# Editing a nanobody against the control of competence regulator ComK, YlbF/YmcA

The target is the *Pelosinus* protein named control of competence regulator ComK, YlbF/YmcA.

Target sequence: MRFLHKYIEDPFVSNLVNELDGFIDDRRNRAFRQYHKTEEYQKMAAEIEKLREQLSSLDEKLLEQYETVVFQEQNYTSTHEYLQGVLDGIVLRNVFYSLHLNEPAK

Starting nanobody, numbered sequentially along the chain: QVQLVESGGGLVQSGDSLRLSCTASGRLSDADNVGWYRQAPGKRRELVADILLSGSAEYADSVKGRFTISRDNTKDTVYLQMNSLKPEDTAVYYCNAVQFMLFRQYWGKGTQVTVSS

The predicted pose of the binder on its target:
Amino acid sequence: MRFLHKYIEDPFVSNLVNELDGFIDDRRNRAFRQYHKTEEYQKMAAEIEKLREQLSSLDEKLLEQYETVVFQEQNYTSTHEYLQGVLDGIVLRNVFYSLHLNEPAK
Amino acid sequence: QVQLVESGGGLVQSGDSLRLSCTASGRLSDADNVGWYRQAPGKRRELVADILLSGSAEYADSVKGRFTISRDNTKDTVYLQMNSLKPEDTAVYYCNAVQFMLFRQYWGKGTQVTVSS
Repeated sequence: MRFLHKYIEDPFVSNLVNELDGFIDDRRNRAFRQYHKTEEYQKMAAEIEKLREQLSSLDEKLLEQYETVVFQEQNYTSTHEYLQGVLDGIVLRNVFYSLHLNEPAK
Repeated sequence: QVQLVESGGGLVQSGDSLRLSCTASGRLSDADNVGWYRQAPGKRRELVADILLSGSAEYADSVKGRFTISRDNTKDTVYLQMNSLKPEDTAVYYCNAVQFMLFRQYWGKGTQVTVSS
């Protein structure tokens, strides 16, 4: 959520965004707690470890720079997906209320 | 490049307590999840307990109420307090740290815990 902070200049809104970042991080980590125990996650992690060892022997500093950018991209993407889900949930709830409020009372 | 070093294992008697420590060579706060696994001879490695960066802990059913996991990010250390030890707790205990979205995890070399009857 760091990039969102750059686009919000109101100090009250900026502080709220920082608190929301912590909440989103914890929600993501709770989901990953189950996912990381899966065979799929563990196979991927083992494959990444092998490739990282090979790349590290070539240029550890360049590898670290690459990983930093990749992590930032993944964090950006994950945050956008979460926020879109929240927005979709609000829209679906409002549609549901509209259906109930528009029922004929006659 | 994080290295995890376990300590505190040993030989104890049934009913005794042990405290395992795992110290990270880097910032433990970079790990989203840290935990303890164990492996008895001829068995698969199993989760004992883990704890998220937020402090949320989970435990295997076989150890609930007897074991407590905690993390101290200022000392880059995770602890496993093991009370009321039983012979079936005998295993090599491994420390684990995970950065979830990077698919990166680190393992210690393990520390032996042996509980005699």

Every structure and binding effect described here comes from computation rather than measurement.

## Step 1: A to D at position 57

Changing A to D at position 57 of the binder leaves predicted binding about the same. Both versions of this CDR2 residue only graze target R33, so the new carboxylate apparently gains little from the nearby positive charge. The starting design remains the current lead.

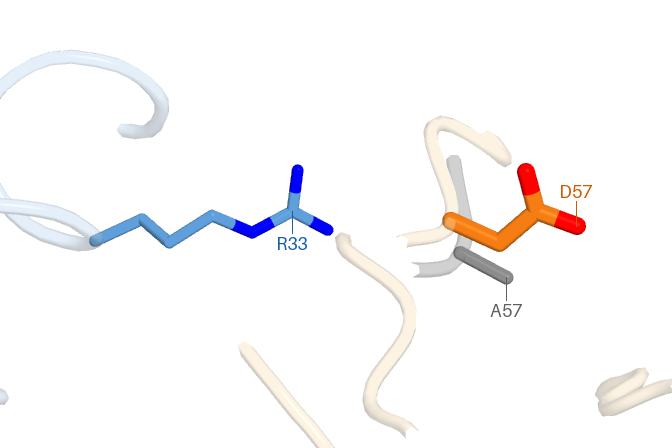
A to D at position 57 beside target R33, with the old side chain gray, the new one orange and the target blue. Here and below, any dashes link polar atoms that lie close in one sampled model; only those that persist from model to model count as bonds in the text.

## Step 2: S to R at position 54 and M to R at position 101

Together, S to R at position 54 and M to R at position 101 give a better predicted binder. In CDR2, S54 hydrogen-bonds to target D26, whereas R54 rests against target G22. In CDR3, M101 lies against target R28, F32, Q74 and N75. R101 keeps the F32 contact, reaches target S78, and hydrogen-bonds to target N29 and the backbone of R28.

Arginine offers a long stem for packing and a tip that donates hydrogen bonds, which may outweigh repulsion from target R28, although this step cannot divide the credit between the edits. Both enter the current lead.

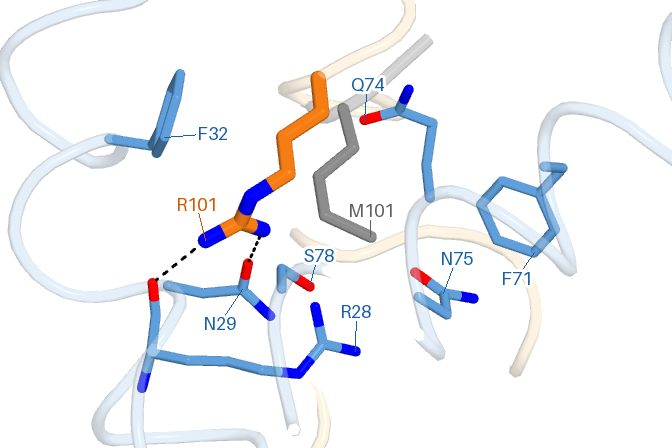
M to R at position 101 among target R28, N29, F32, Q74, N75 and S78.

## Step 3: E to L at position 58 and F to W at position 103

Predicted binding is much weaker with E to L at position 58 and F to W at position 103. In the current lead, E58 forms a salt bridge with target R33, and F103 nestles among target Y35, Y41, M44, A45 and I48. The variant cannot be placed reliably, so its contacts are unknown. Leucine cannot keep the salt bridge and tryptophan may crowd the hydrophobic patch; either could be responsible, and neither is kept.

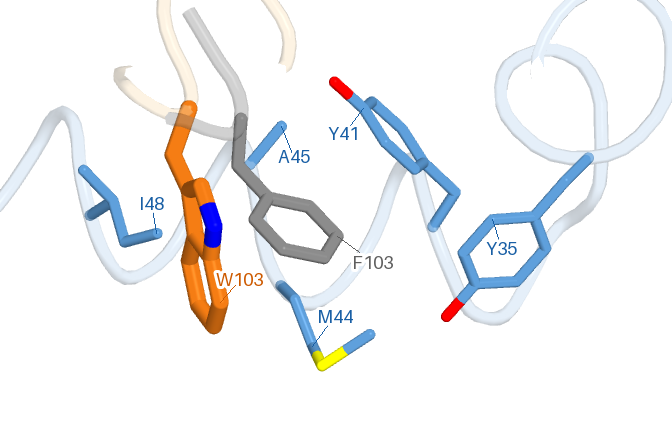
F to W at position 103, overlaid on the current lead's pose, with target Y35, Y41, M44, A45 and I48.

## Step 4: L to W at position 52

The predicted effect of L to W at position 52 is strongly negative. Binder L52 sits against target D26 and R33, and no dependable complex emerges with tryptophan. The rigid indole may be too large for the space between CDR2 and the target helix, and leucine stays.

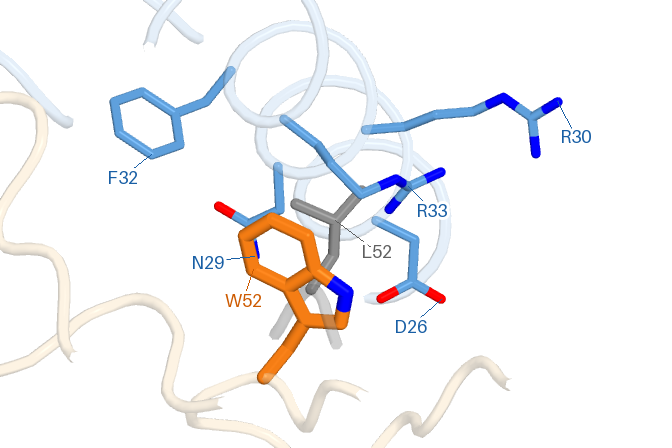
L to W at position 52 near target D26, N29, R30, F32 and R33.

## Step 5: R to F at position 101 and F to L at position 103

Combining R to F at position 101 with F to L at position 103 yields a far poorer predicted binder, whose orientation on the target is uncertain. Phenylalanine cannot make arginine's hydrogen bonds to target R28 and N29, while leucine offers less surface to the patch around target Y41 and I48. The two possible costs cannot be separated here, and both edits are dropped.

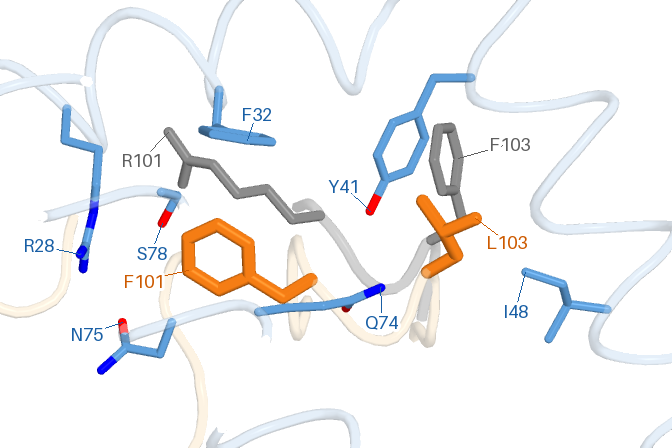
R to F at position 101 and F to L at position 103, with target residues including R28, F32, Y41 and I48.

## Step 6: A to W at position 57 and R to L at position 104

With A to W at position 57 and R to L at position 104, predicted binding becomes much weaker. Binder A57 only skims target R33, but R104 in CDR3 forms a salt bridge with target E67 while lying close to target R52. The variant has no trustworthy placement. Losing the bridge may cost more than relieving the like-charge contact gains, or the bulk at position 57 may interfere. The current lead is unchanged.

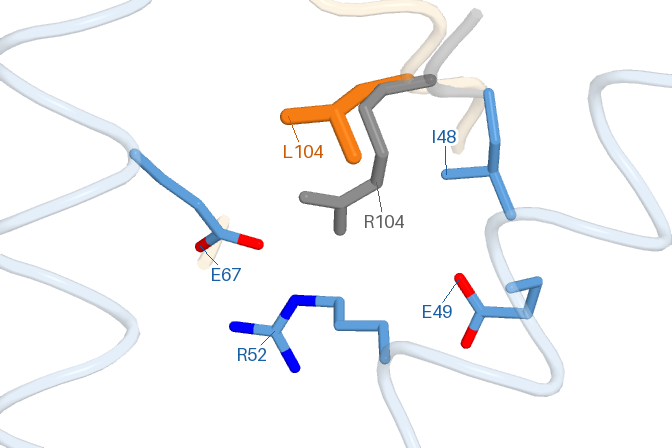
R to L at position 104, overlaid on the current lead's pose, with target I48, E49, R52 and E67.

## Step 7: Q to T at position 99

The edit Q to T at position 99 has a large negative predicted effect. Binder Q99 leans on target F71 and uses its backbone to hydrogen-bond to target Y41. The variant's contacts cannot be assigned with confidence, but the shorter, branched threonine might fall short of F71 or reshape CDR3. Glutamine is retained.

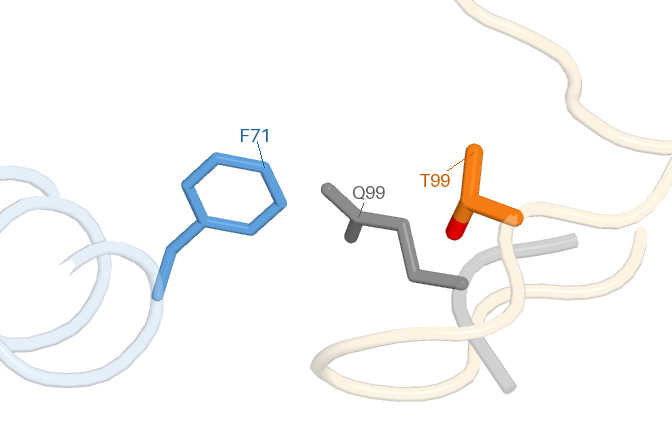
Q to T at position 99 beside target F71.

## Step 8: F to I at position 100

A much poorer predicted binder results from F to I at position 100. Binder F100 lies against target N29, F32 and H36, with its backbone bonded to target Y41. Isoleucine gives no reliable binding geometry and is discarded. Since it is also hydrophobic, the size and flat shape of the ring probably matter.

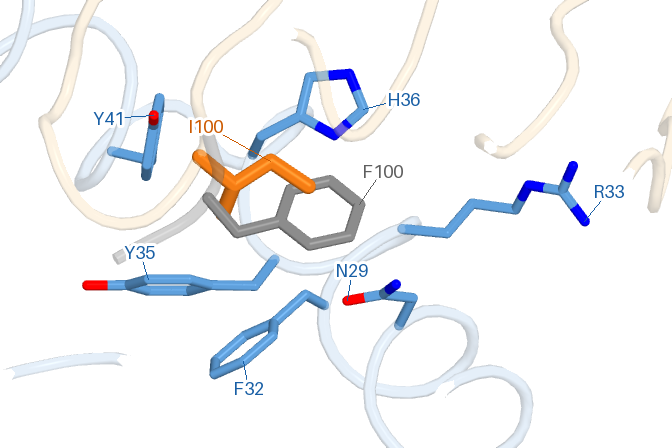
F to I at position 100 among target N29, F32, R33, Y35, H36 and Y41.

## Step 9: F to Y at position 100

Predicted binding is far weaker after F to Y at position 100. Tyrosine keeps the contacts with target F32, H36 and Y41, but exchanges N29 for R33. Elsewhere, binder R101 loses its bond to the target R28 backbone, binder D50 its backbone bond to target R33, and binder Q99 its contact with target F71. Accommodating the hydroxyl seems to shift the surrounding interface, and phenylalanine stays.

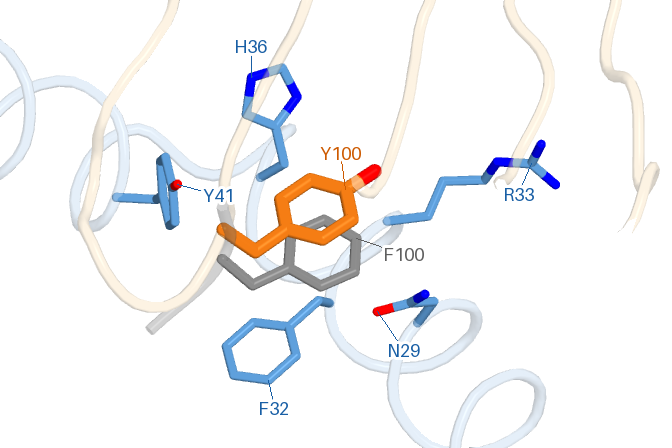
F to Y at position 100 among target N29, F32, R33, H36 and Y41.

## Step 10: Q to L at position 99

For Q to L at position 99, the predicted effect is strongly negative. Leucine only brushes target Y41, losing the backbone hydrogen bond and the contact with target F71. Binder R101 gains a bond to target S78 but gives up the one to the R28 backbone. Taken with threonine, this suggests that glutamine helps hold CDR3 in shape, and the current lead keeps it.

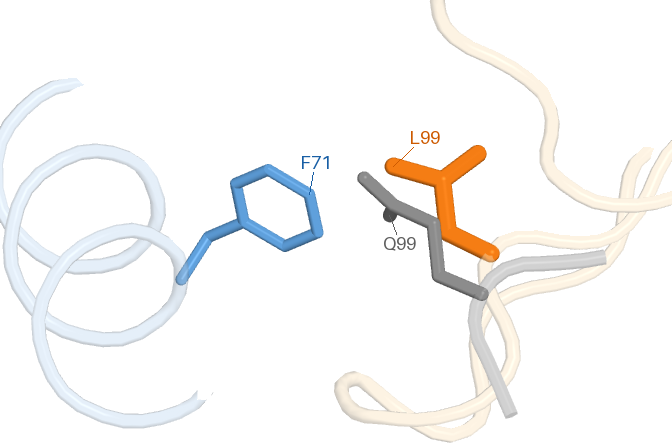
Q to L at position 99 beside target F71.

## Step 11: A to Y at position 31

Predicted binding is stronger with A to Y at position 31, in CDR1. Alanine makes no steady target contact, and tyrosine touches target F71 only lightly, which hardly explains the gain. However, hydrogen bonds appear from binder Y37 to target H36 and from the binder R54 backbone to target D25, and binder S56 settles against target D26. The ring may therefore act indirectly, by adjusting how the nanobody sits. Y31 joins the current lead.

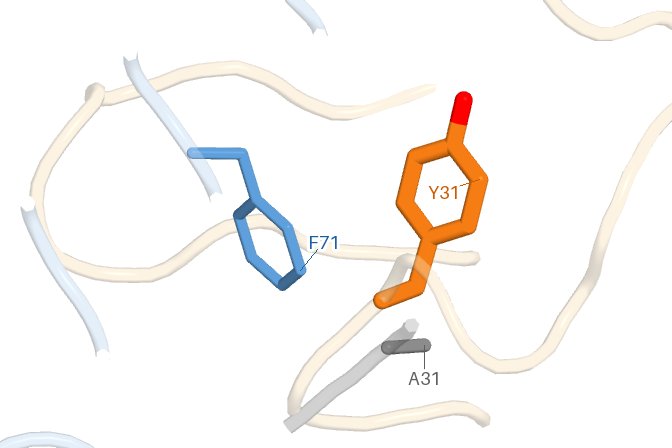
A to Y at position 31 beside target F71.

## Step 12: L to G at position 52

Changing L to G at position 52 makes a far poorer predicted binder. Leucine now contacts target D26, N29 and R33, whereas the glycine variant finds no convincing fit. Removing the side chain probably leaves a gap and loosens CDR2. With tryptophan also disfavored, the site appears to suit an intermediate size, and L52 remains.

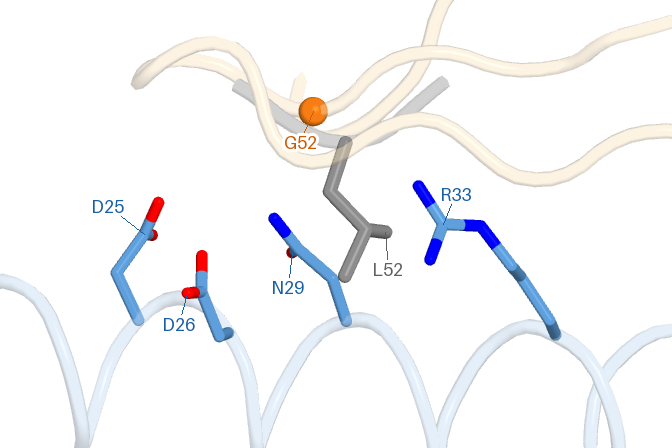
L to G at position 52 near target D25, D26, N29 and R33.

## Step 13: R to V at position 101

The edit R to V at position 101 leaves predicted binding much weaker. Valine rests against target F32, F71 and Q74 but lacks arginine's hydrogen bonds to target R28 and N29. The hydrogen bonds gained in step 11 also disappear, and new contacts, including a salt bridge from binder E58 to target K37, do not compensate. Arginine's reach and polar tip appear important, and it is kept.

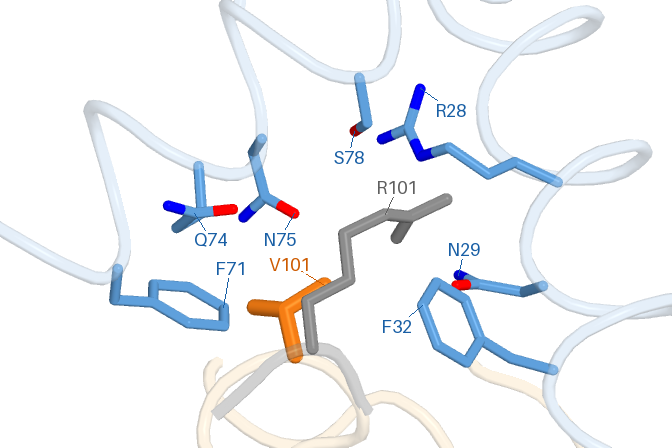
R to V at position 101 among target R28, N29, F32, F71, Q74 and S78.

## Step 14: D to M at position 30

The predicted effect of D to M at position 30 is positive. Aspartate at this CDR1 position contacts target F71; methionine keeps that contact and extends to target T68. A flexible nonpolar chain plausibly suits the aromatic ring better than a carboxylate, which is costly to shield from water. M30 is carried into the current lead.

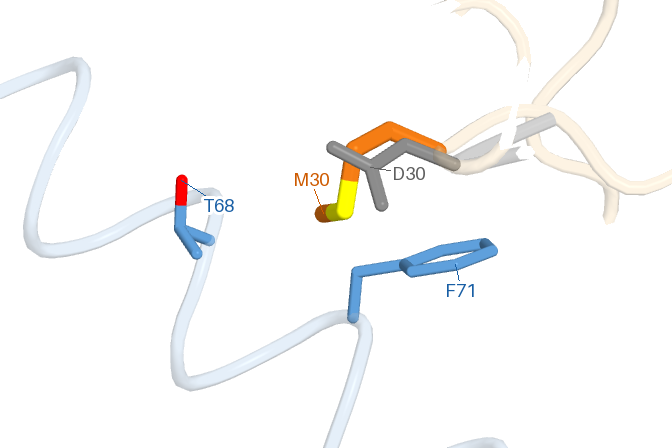
D to M at position 30 beside target T68 and F71.

## Step 15: F to Y at position 103

With F to Y at position 103, predicted binding is essentially unchanged. Tyrosine contacts the same target residues as phenylalanine and adds a hydrogen bond to target Y35, while binder L102 loses touch with target Q74. The new bond may merely repay the cost of burying a hydroxyl. The current lead retains F103.

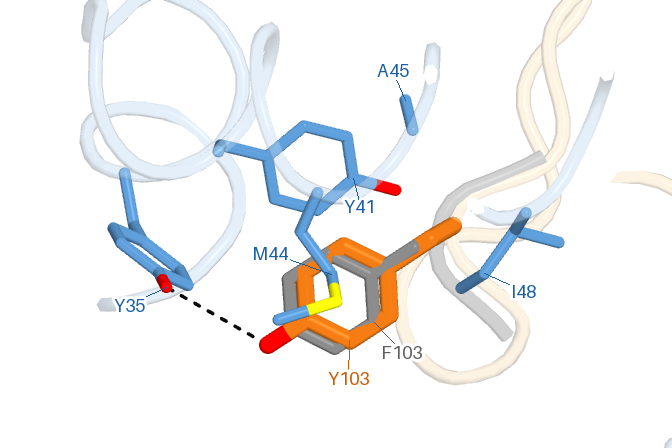
F to Y at position 103 among target Y35, Y41, M44, A45 and I48.

## Step 16: A to D at position 57

Applied to the current lead, A to D at position 57 has a neutral predicted effect. As in step 1, either residue makes only glancing contact with target R33. Binder R54 loses its packing against target D21 and comes near the like charge of target R2, with no evident net consequence. The edit is not adopted.

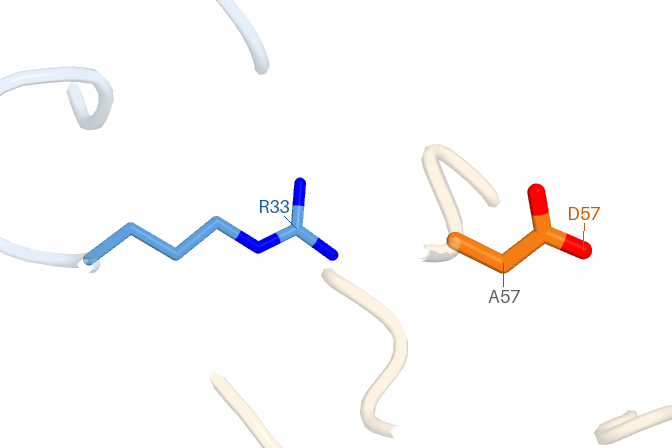
A to D at position 57 beside target R33.

## The edits carried forward

The best design overall combines D to M at position 30, A to Y at position 31, S to R at position 54 and M to R at position 101. It is a far better predicted binder than the starting nanobody, although confidence in its modelled interface is moderate.

Final sequence: QVQLVESGGGLVQSGDSLRLSCTASGRLSMYDNVGWYRQAPGKRRELVADILLRGSAEYADSVKGRFTISRDNTKDTVYLQMNSLKPEDTAVYYCNAVQFRLFRQYWGKGTQVTVSS

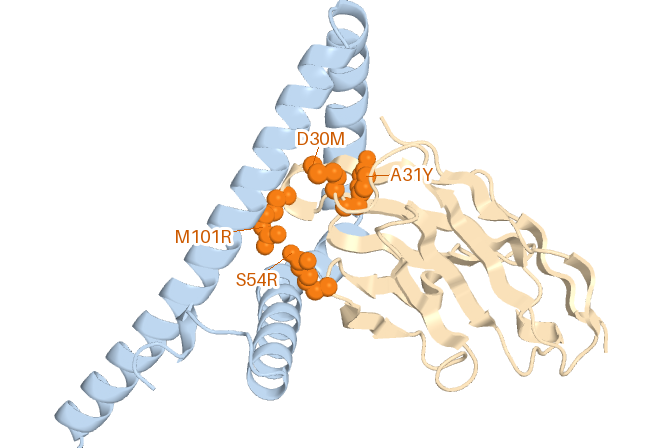
The final complex, with the target pale blue, the binder pale orange and side chains that differ from the start as orange spheres.

## What this target wants from a binder

The predictions favor an interface carried by the binder's CDR3: glutamine at 99, phenylalanine at 100 against target F32 and H36, and arginine at 101 bonding to target N29 and the R28 backbone. Position 103 accepts phenylalanine or tyrosine in the patch around target Y41.

In CDR2, they favor a medium-sized leucine at 52, while alanine and aspartate fare alike at 57. In CDR1, they favor methionine at 30 and tyrosine at 31, near target F71. The final model also pairs binder R54, E58 and R104 with target D21, R33 and E67, respectively, though no single edit isolates these salt bridges.

The predictions argue against tryptophan or glycine at binder position 52, threonine or leucine at 99, isoleucine or tyrosine at 100, and valine at 101. Even a conservative edit depends on its site: the hydroxyl tolerated at 103 makes predicted binding far weaker at 100.